Nanobody design against Hsp20 from Acidobacteriota

The nanobody covers a surface of the Acidobacteriota heat-shock protein Hsp20 made mainly of beta strands, with a short helical stretch and loops alongside. This patch offers exposed backbone for hydrogen bonding and a mixture of nonpolar, polar and charged side chains. All structures and binding effects described here are computed predictions, and none has been measured.

Target sequence: MSRKRVLIRRYAGEVKYRRPSGPLWEPAADIYKTSEGWVIKLDLAGVRPDDLEVLIVGDELIVRGVRRDSFINEGWSYYQLEITYSRFERAISIPCDWTQACIRSESREGWLIVHITCDK

Starting nanobody sequence: QVQLQESGGGLVQAGESLRLSCAASGGTSSIKNMGWFRQAPGKEREFVASINLWTNIIYAMDFVKGRFTISRDNSKNTLYLQMNSLKPEDTAVYYCAASLSGEMTAKPEDYDYWGQGTQVTVSS

Predicted complex (target, then binder):
Amino acid sequence: MSRKRVLIRRYAGEVKYRRPSGPLWEPAADIYKTSEGWVIKLDLAGVRPDDLEVLIVGDELIVRGVRRDSFINEGWSYYQLEITYSRFERAISIPCDWTQACIRSESREGWLIVHITCDK
Amino acid sequence: QVQLQESGGGLVQAGESLRLSCAASGGTSSIKNMGWFRQAPGKEREFVASINLWTNIIYAMDFVKGRFTISRDNSKNTLYLQMNSLKPEDTAVYYCAASLSGEMTAKPEDYDYWGQGTQVTVSS
């Protein structure tokens, strides 16, 4: 399993780290086919509502925005940092009769859950 | 009662841009979705795009991809449709619509309030 991460290490009294350059973080998504349509669960932990754009255009669900590091760290020494903070964009293709579709969503605990009913 | 008033329509040449506005007034705190429909002569009302006012999720038909952008101001009382790269087939009366339902749909019958419409005419 290969994944991108930002590696930061700090000793007492001195900062010795660089964030590596590399691919952008993307929110993970679980996609469920239901009897009436689809459920998409997106992991958007740490993404503020004002930094998030969600679009359903044609047959694609598109999520884009930025996950920012706003955690206050005055006076702290960092030992290990693994959480990636970047701009992101992810498109998920959802086949559906969109002229008849109903879309609702809910957010909880950093998840965005999109319910698409294709034949309602 | 919620009242919707469109503005910004007009006559433009193909390739040009227009920005439509829809001002909402009255009991607007109950509105959960706002959107745009259009109706060309002799055709049924066609969904263009909508935005859920609580989640900011945007739903749009494929034909608007890359050309039209739906947005609103921070007060949530005014909805916009920025229309770029206009084509003659975009000629229609554009209607603002609002829904009290939390579900987003492309069906006109699922929208509770309608504006009077604004004409957009795109010449070749």

In the starting model, the binder's Ile58 in CDR2 pairs backbone to backbone with target Val54 and Ile56, and framework residue Ala60 continues the pairing with target Ile56 and Gly58. CDR3 meets another strand, around target Ile103. Each variant is built on the best design so far, called the template, and is compared with it.

The first variant swaps the binder's Thr105 to Pro in CDR3, and in silico its affinity falls far below that of the starting template. Thr105 rests against target Cys102, whereas the proline variant has no reliably predicted binding position. Proline restricts the backbone and lacks an amide hydrogen, so it may distort the stretch where the neighboring binder residue, Met104, pairs with target Ile103. Threonine stays.

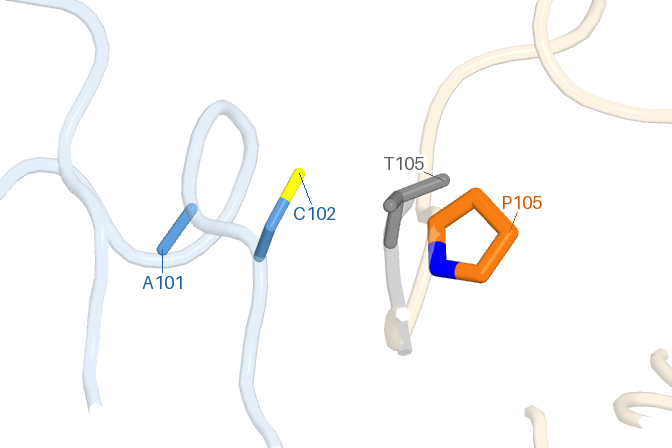
Binder Thr105 to Pro, with the old side chain in gray, the new one in orange, and target Ala101 and Cys102 in blue. Here and below, any dashes link polar atoms that lie close in one sampled model; the description keeps to bonds found in a majority of the models.

With binder Thr105 to Lys, predicted affinity for the target is lower than the template's. Lysine lies against target Cys102 just as threonine does. Elsewhere, binder Lys107 gains a hydrogen bond to target Gln100, while binder Tyr59 loses its packing against target Trp98. A short, branched threonine may support the extended backbone better than a long, flexible lysine. The swap is dropped.

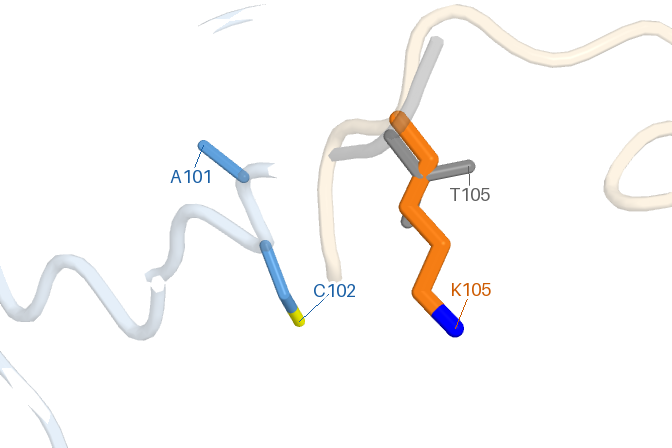
Binder Thr105 to Lys, beside target Ala101 and Cys102.

When Met104 to Gly is modeled in the binder's CDR3, the complex is greatly destabilized. Met104 forms a backbone hydrogen bond with target Ile103, and with glycine the model finds no dependable placement for the nanobody. Glycine has the atoms to make the same bond, but its flexibility probably makes the required loop shape harder to hold. The template keeps methionine.

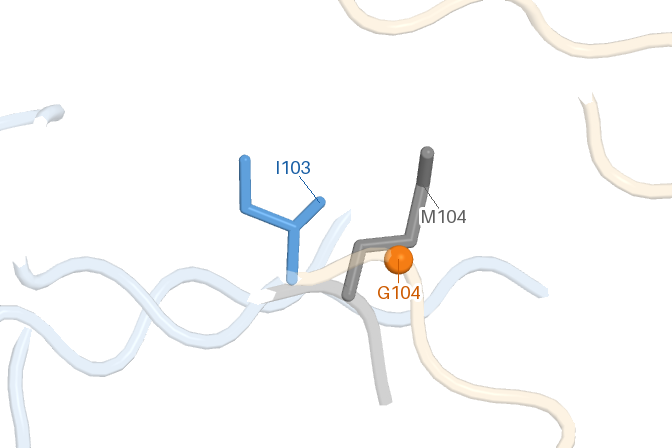
Binder Met104 to Gly, shown with target Ile103.

The variant with Asn56 to Arg in CDR2 is expected to bind more strongly than the template. Asparagine only grazes target Val54, while arginine forms a salt bridge with Asp50 in a target loop. The likely benefit is that a longer, positively charged side chain reaches an acidic group that asparagine leaves unused. This variant becomes the template.

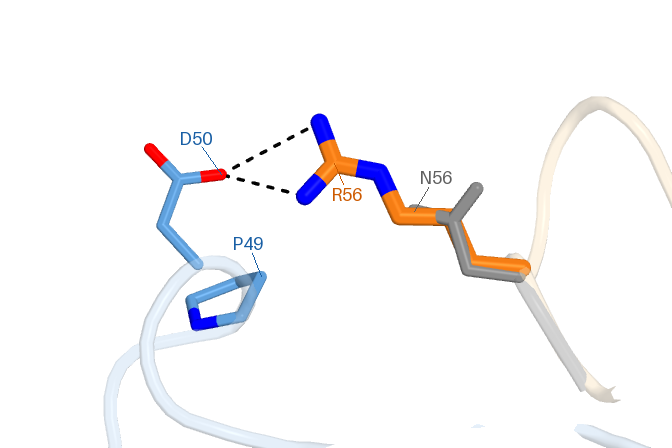
Binder Asn56 to Arg, near target Pro49 and Asp50.

The modeled complex suggests that Tyr59 to Ile, also in CDR2, leaves binding about where the template has it. Tyrosine packs against target Ile56, Trp98 and Ile103 and hydrogen bonds to the Trp98 backbone. Isoleucine keeps only the packing with target Ile56 and Trp98. Binder Phe47 now meets target Trp98 and binder Thr55 bonds to target Ser105, but the framework loses contacts with target Val57 and Gly58. These gains and losses may cancel, and the swap is not carried forward.

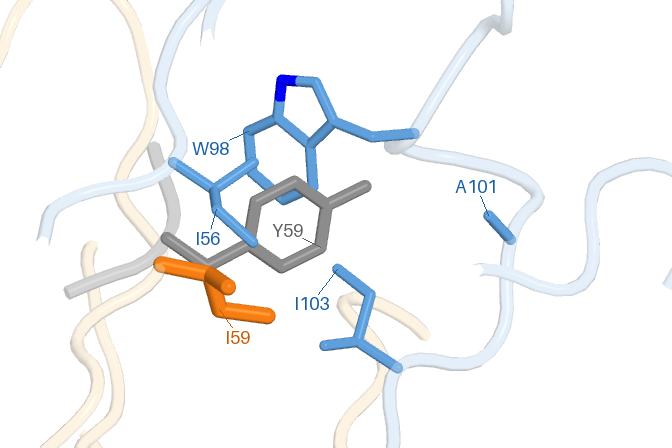
Binder Tyr59 to Ile, among target Ile56, Trp98, Ala101 and Ile103.

Our model suggests that Met104 to Tyr in CDR3 severely hinders recognition of the target. Tyrosine retains the backbone bond to target Ile103 and adds packing against target Ile56 and Ile103, but the nanobody shifts on the surface. Binder Ile58 loses its backbone bond to target Ile56 and its contact with target Leu55. Binder Asp62 pairs with target Ile56 instead, and binder Tyr59 moves from that residue to target Val54. The bulky ring seems to compete for space that CDR2 needs, pushing the strand pairing out of register. Met104 remains.

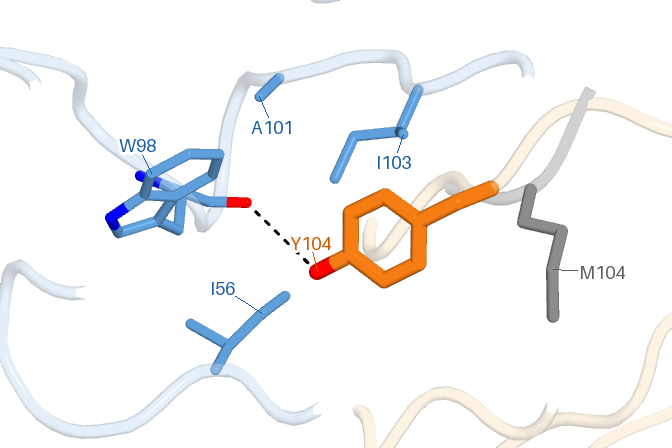
Binder Met104 to Tyr, with the old binder laid onto the new pose beside target Ile56, Trp98, Ala101 and Ile103.

In silico, binder Tyr59 to Arg lowers affinity relative to the template. Arginine still touches target Ile56 and Ile103, keeps the hydrogen bond to the target's Trp98 backbone and adds one to its Ala101 backbone. Binder Ile57 also gains contact with target Ile56. However, the packing against target Trp98 is gone, and placing a charge among nonpolar residues probably costs more than the extra bonding returns. The template is unchanged.

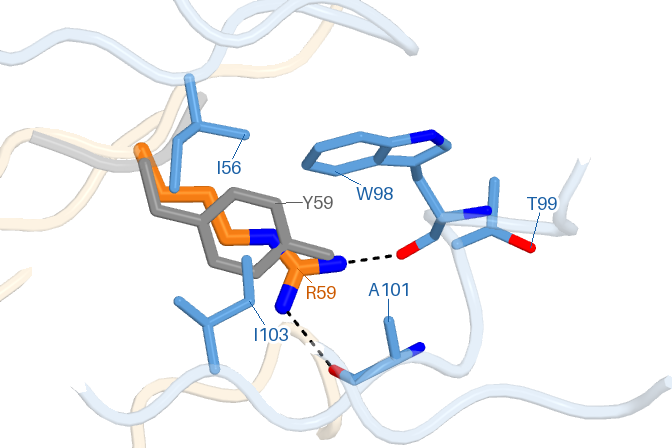
Binder Tyr59 to Arg, with target Ile56, Trp98, Thr99, Ala101 and Ile103.

For binder Tyr59 to Phe, computed affinity appears higher than the template's. The ring keeps its contacts with target Ile56, Trp98 and Ile103, and removing the hydroxyl removes the bond to the Trp98 backbone. Nearby, binder Ala60 gains packing against target Val57 and loses its backbone bond to target Gly58. Taken with the isoleucine and arginine variants, this suggests a site that rewards a nonpolar ring, where a polar group does not repay the cost of leaving water. Phe59 joins Arg56 in the template.

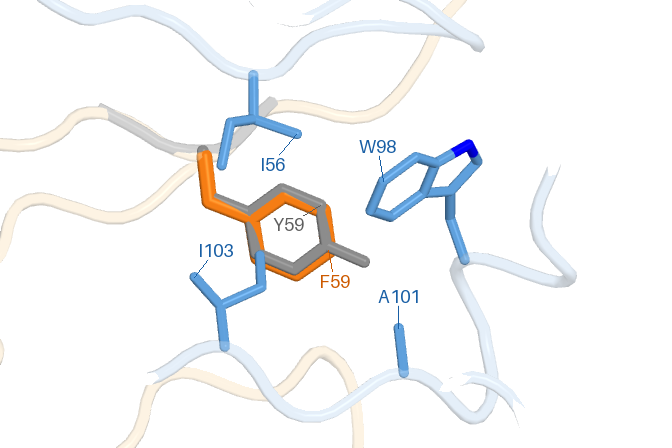
Binder Tyr59 to Phe, among target Ile56, Trp98, Ala101 and Ile103.

When Asn52 to His is modeled in CDR2, the stability of the complex is essentially unaffected. Neither side chain makes a lasting contact with the target, so the histidine ring presumably has nothing to engage. The template keeps Asn52.

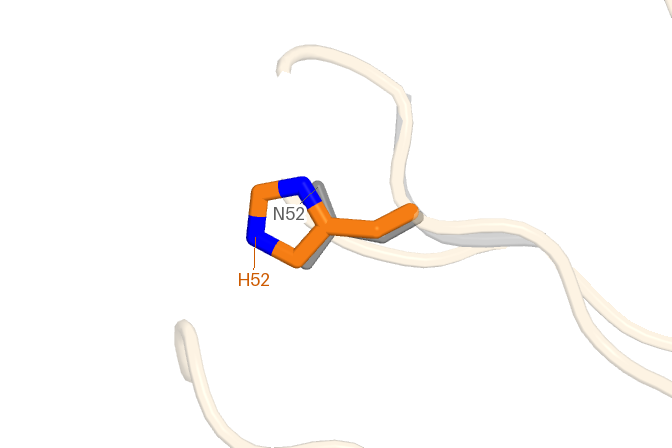
Binder Asn52 to His, with no target residue close enough to be drawn.

The variant with Gly102 to Lys in CDR3 is expected to bind on par with the template. Both residues only brush target Ile103, and the added charge finds no partner. Binder Thr55 picks up packing and a hydrogen bond with target Ser105, without a clear overall benefit. Glycine is retained.

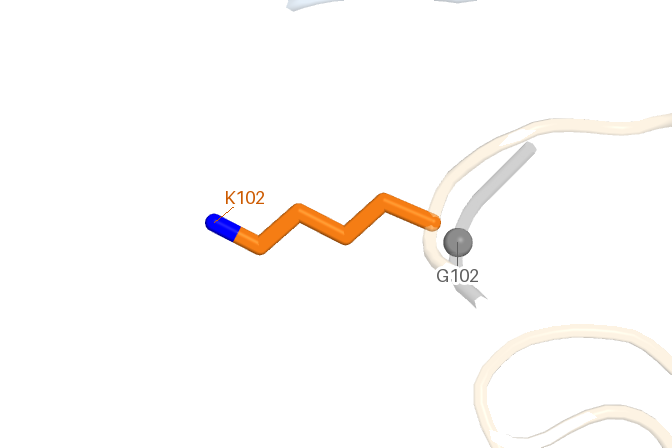
Binder Gly102 to Lys, with no target residue near enough to appear.

The modeled complex suggests that Lys107 to Ser, further along CDR3, makes little difference to binding. Lysine leans on Gln100 in the target's short helix, while serine makes only glancing contact with target Thr99. Binder Thr55 again engages target Ser105, and binder Ile57 reaches target Ile56. Either the lysine contact is worth little or these additions make up for it. Lys107 stays.

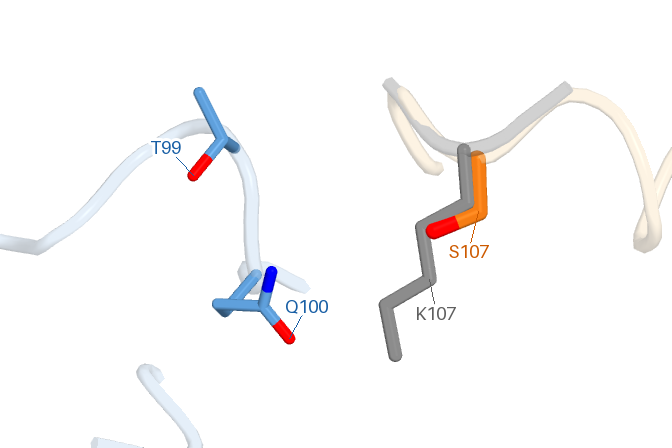
Binder Lys107 to Ser, beside target Thr99 and Gln100.

Our model suggests that Ile58 to Val in CDR2 has no appreciable effect on recognition of the target. Valine preserves the backbone bonds to target Val54 and Ile56 as well as the packing against target Leu55. Both side chains are branched and suit a strand, and isoleucine's extra carbon appears dispensable. The template continues with Ile58.

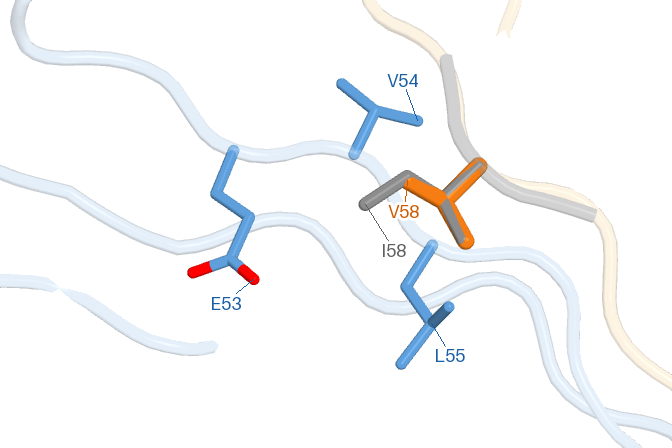
Binder Ile58 to Val, alongside target Glu53, Val54 and Leu55.

In silico, binder Arg56 to Leu brings a decline in affinity from the template. The salt bridge to target Asp50 disappears, and leucine just skims target Val54, much as the original asparagine does. Since both a neutral polar residue and a nonpolar one fall short of arginine, reach and positive charge are probably what count here. Arg56 is kept.

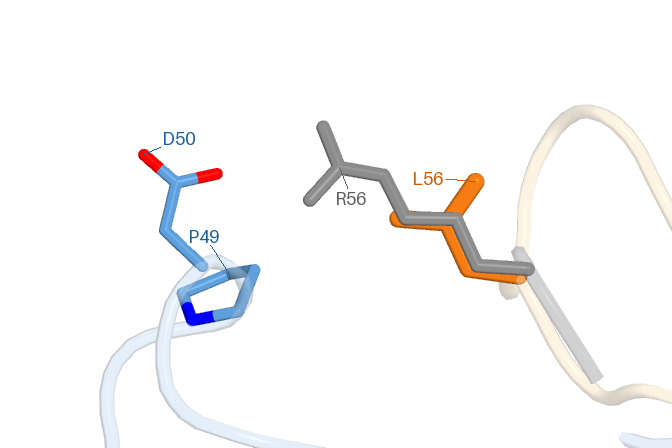
Binder Arg56 to Leu, near target Pro49 and Asp50.

With Ile57 to Leu in CDR2, predicted affinity for the target is higher than the template's. Isoleucine packs against target Val54 alone, whereas leucine also reaches target Ile56, Ser105 and Val114. Binder Thr55 gains a hydrogen bond to target Ser105 and packing against it and target Glu106, while binder Ala106 loses contact with target Thr99. Leucine is the same size as isoleucine but branches farther from the backbone, which likely fits this largely nonpolar patch better. The bond from Thr55 also appears in variants with no predicted gain, so it is unlikely to be the whole explanation. Leu57 enters the template.

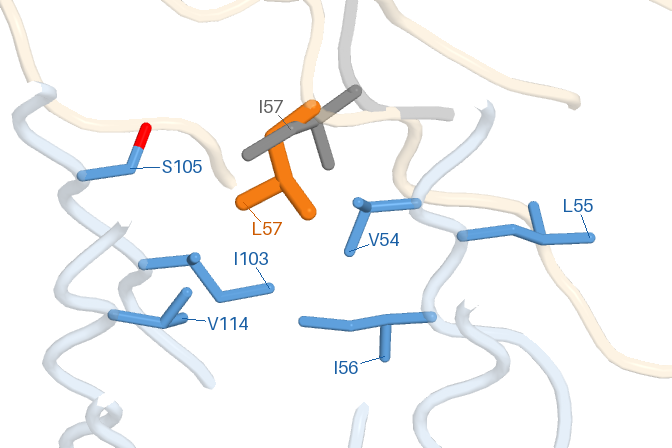
Binder Ile57 to Leu, with target Val54, Ile56, Ser105 and Val114 among the surrounding residues.

When binder Leu57 to Phe is modeled, the complex is destabilized relative to this new template. The ring keeps contact with target Val54 and Ser105 and reaches target Leu112, but gives up target Ile56 and Val114. Binder Thr55 loses its hold on target Ser105 and Glu106, although binder Ala106 regains target Thr99. A large, flat ring apparently cannot settle where leucine does, so shape seems to matter more than nonpolar bulk. Leucine stays.

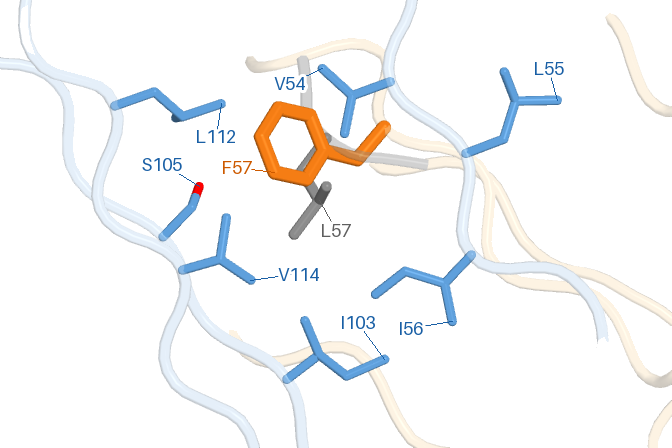
Binder Leu57 to Phe, in a view that includes target Val54, Ile56, Ser105, Leu112 and Val114.

The variant with Asn52 to Thr in CDR2 is expected to bind more weakly than the template. Either residue has only marginal contact with target Ser105, so the contacts do not explain the result. Given that histidine is tolerated here, threonine's branching close to the backbone might disturb the loop, but that is conjecture. The swap is set aside.

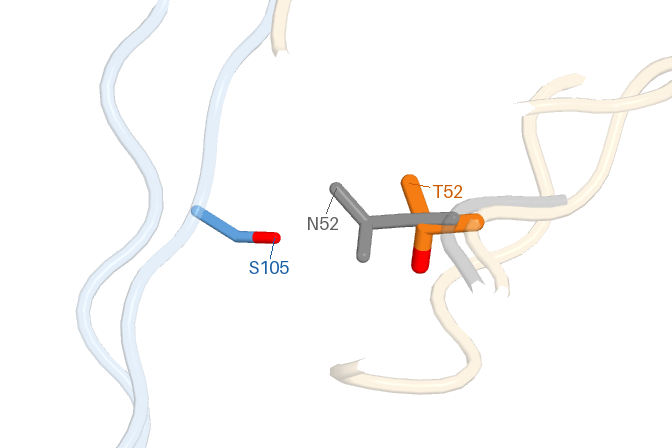
Binder Asn52 to Thr, shown with target Ser105.

The modeled complex suggests that binder Ile58 to Met leaves binding much the same as the template's. Both residues lie against target Glu53 and Leu55 and make backbone bonds with target Val54 and Ile56. As with valine, the position seems to work mainly through its backbone and to accept several nonpolar side chains. Isoleucine is retained.

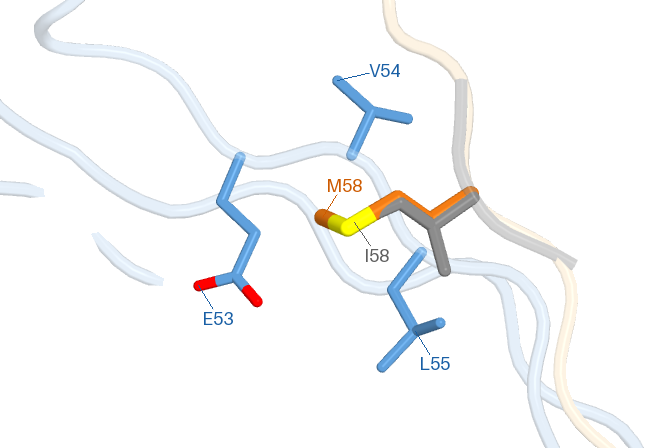
Binder Ile58 to Met, alongside target Glu53, Val54 and Leu55.

The best design overall carries Asn56 to Arg, Ile57 to Leu and Tyr59 to Phe, all in CDR2. It is predicted to bind far better than the starting nanobody, and its interface is modeled with confidence.

Final nanobody sequence: QVQLQESGGGLVQAGESLRLSCAASGGTSSIKNMGWFRQAPGKEREFVASINLWTRLIFAMDFVKGRFTISRDNSKNTLYLQMNSLKPEDTAVYYCAASLSGEMTAKPEDYDYWGQGTQVTVSS

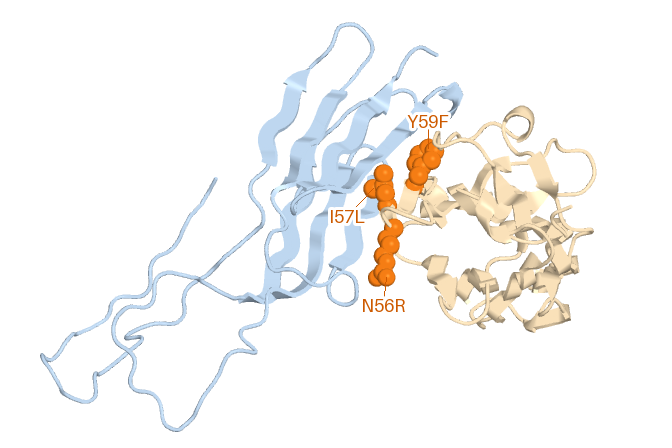
The whole final complex, with the target in pale blue, the binder in pale orange, and the changed binder side chains Arg56, Leu57 and Phe59 as orange spheres.

Against this target, the predictions favor a binder that pairs its backbone with the exposed strands: binder positions 58 and 60 with target Val54 and Ile56, and binder position 104 with target Ile103. Isoleucine, valine and methionine all serve at binder position 58. Around it, the preferred side chains are a long, positive arginine at 56 for target Asp50, a leucine at 57 for target Val54, Ile56 and Val114, and a nonpolar phenylalanine ring at 59 for target Ile56, Trp98 and Ile103. Binder Thr55 bonds to target Ser105 and binder Lys65 forms a salt bridge with target Glu60, though no swap tests either position.

The predictions disfavor an uncharged asparagine or leucine at binder position 56, phenylalanine at 57, arginine at 59 and threonine at 52. In CDR3, positions 102 and 107 tolerate the swaps tried, but the models favor keeping Met104 and Thr105. Lysine at 105 weakens predicted binding, and the largest predicted losses come from proline at 105 and from glycine or tyrosine at 104, probably because each unsettles the backbone pairing that positions the nanobody.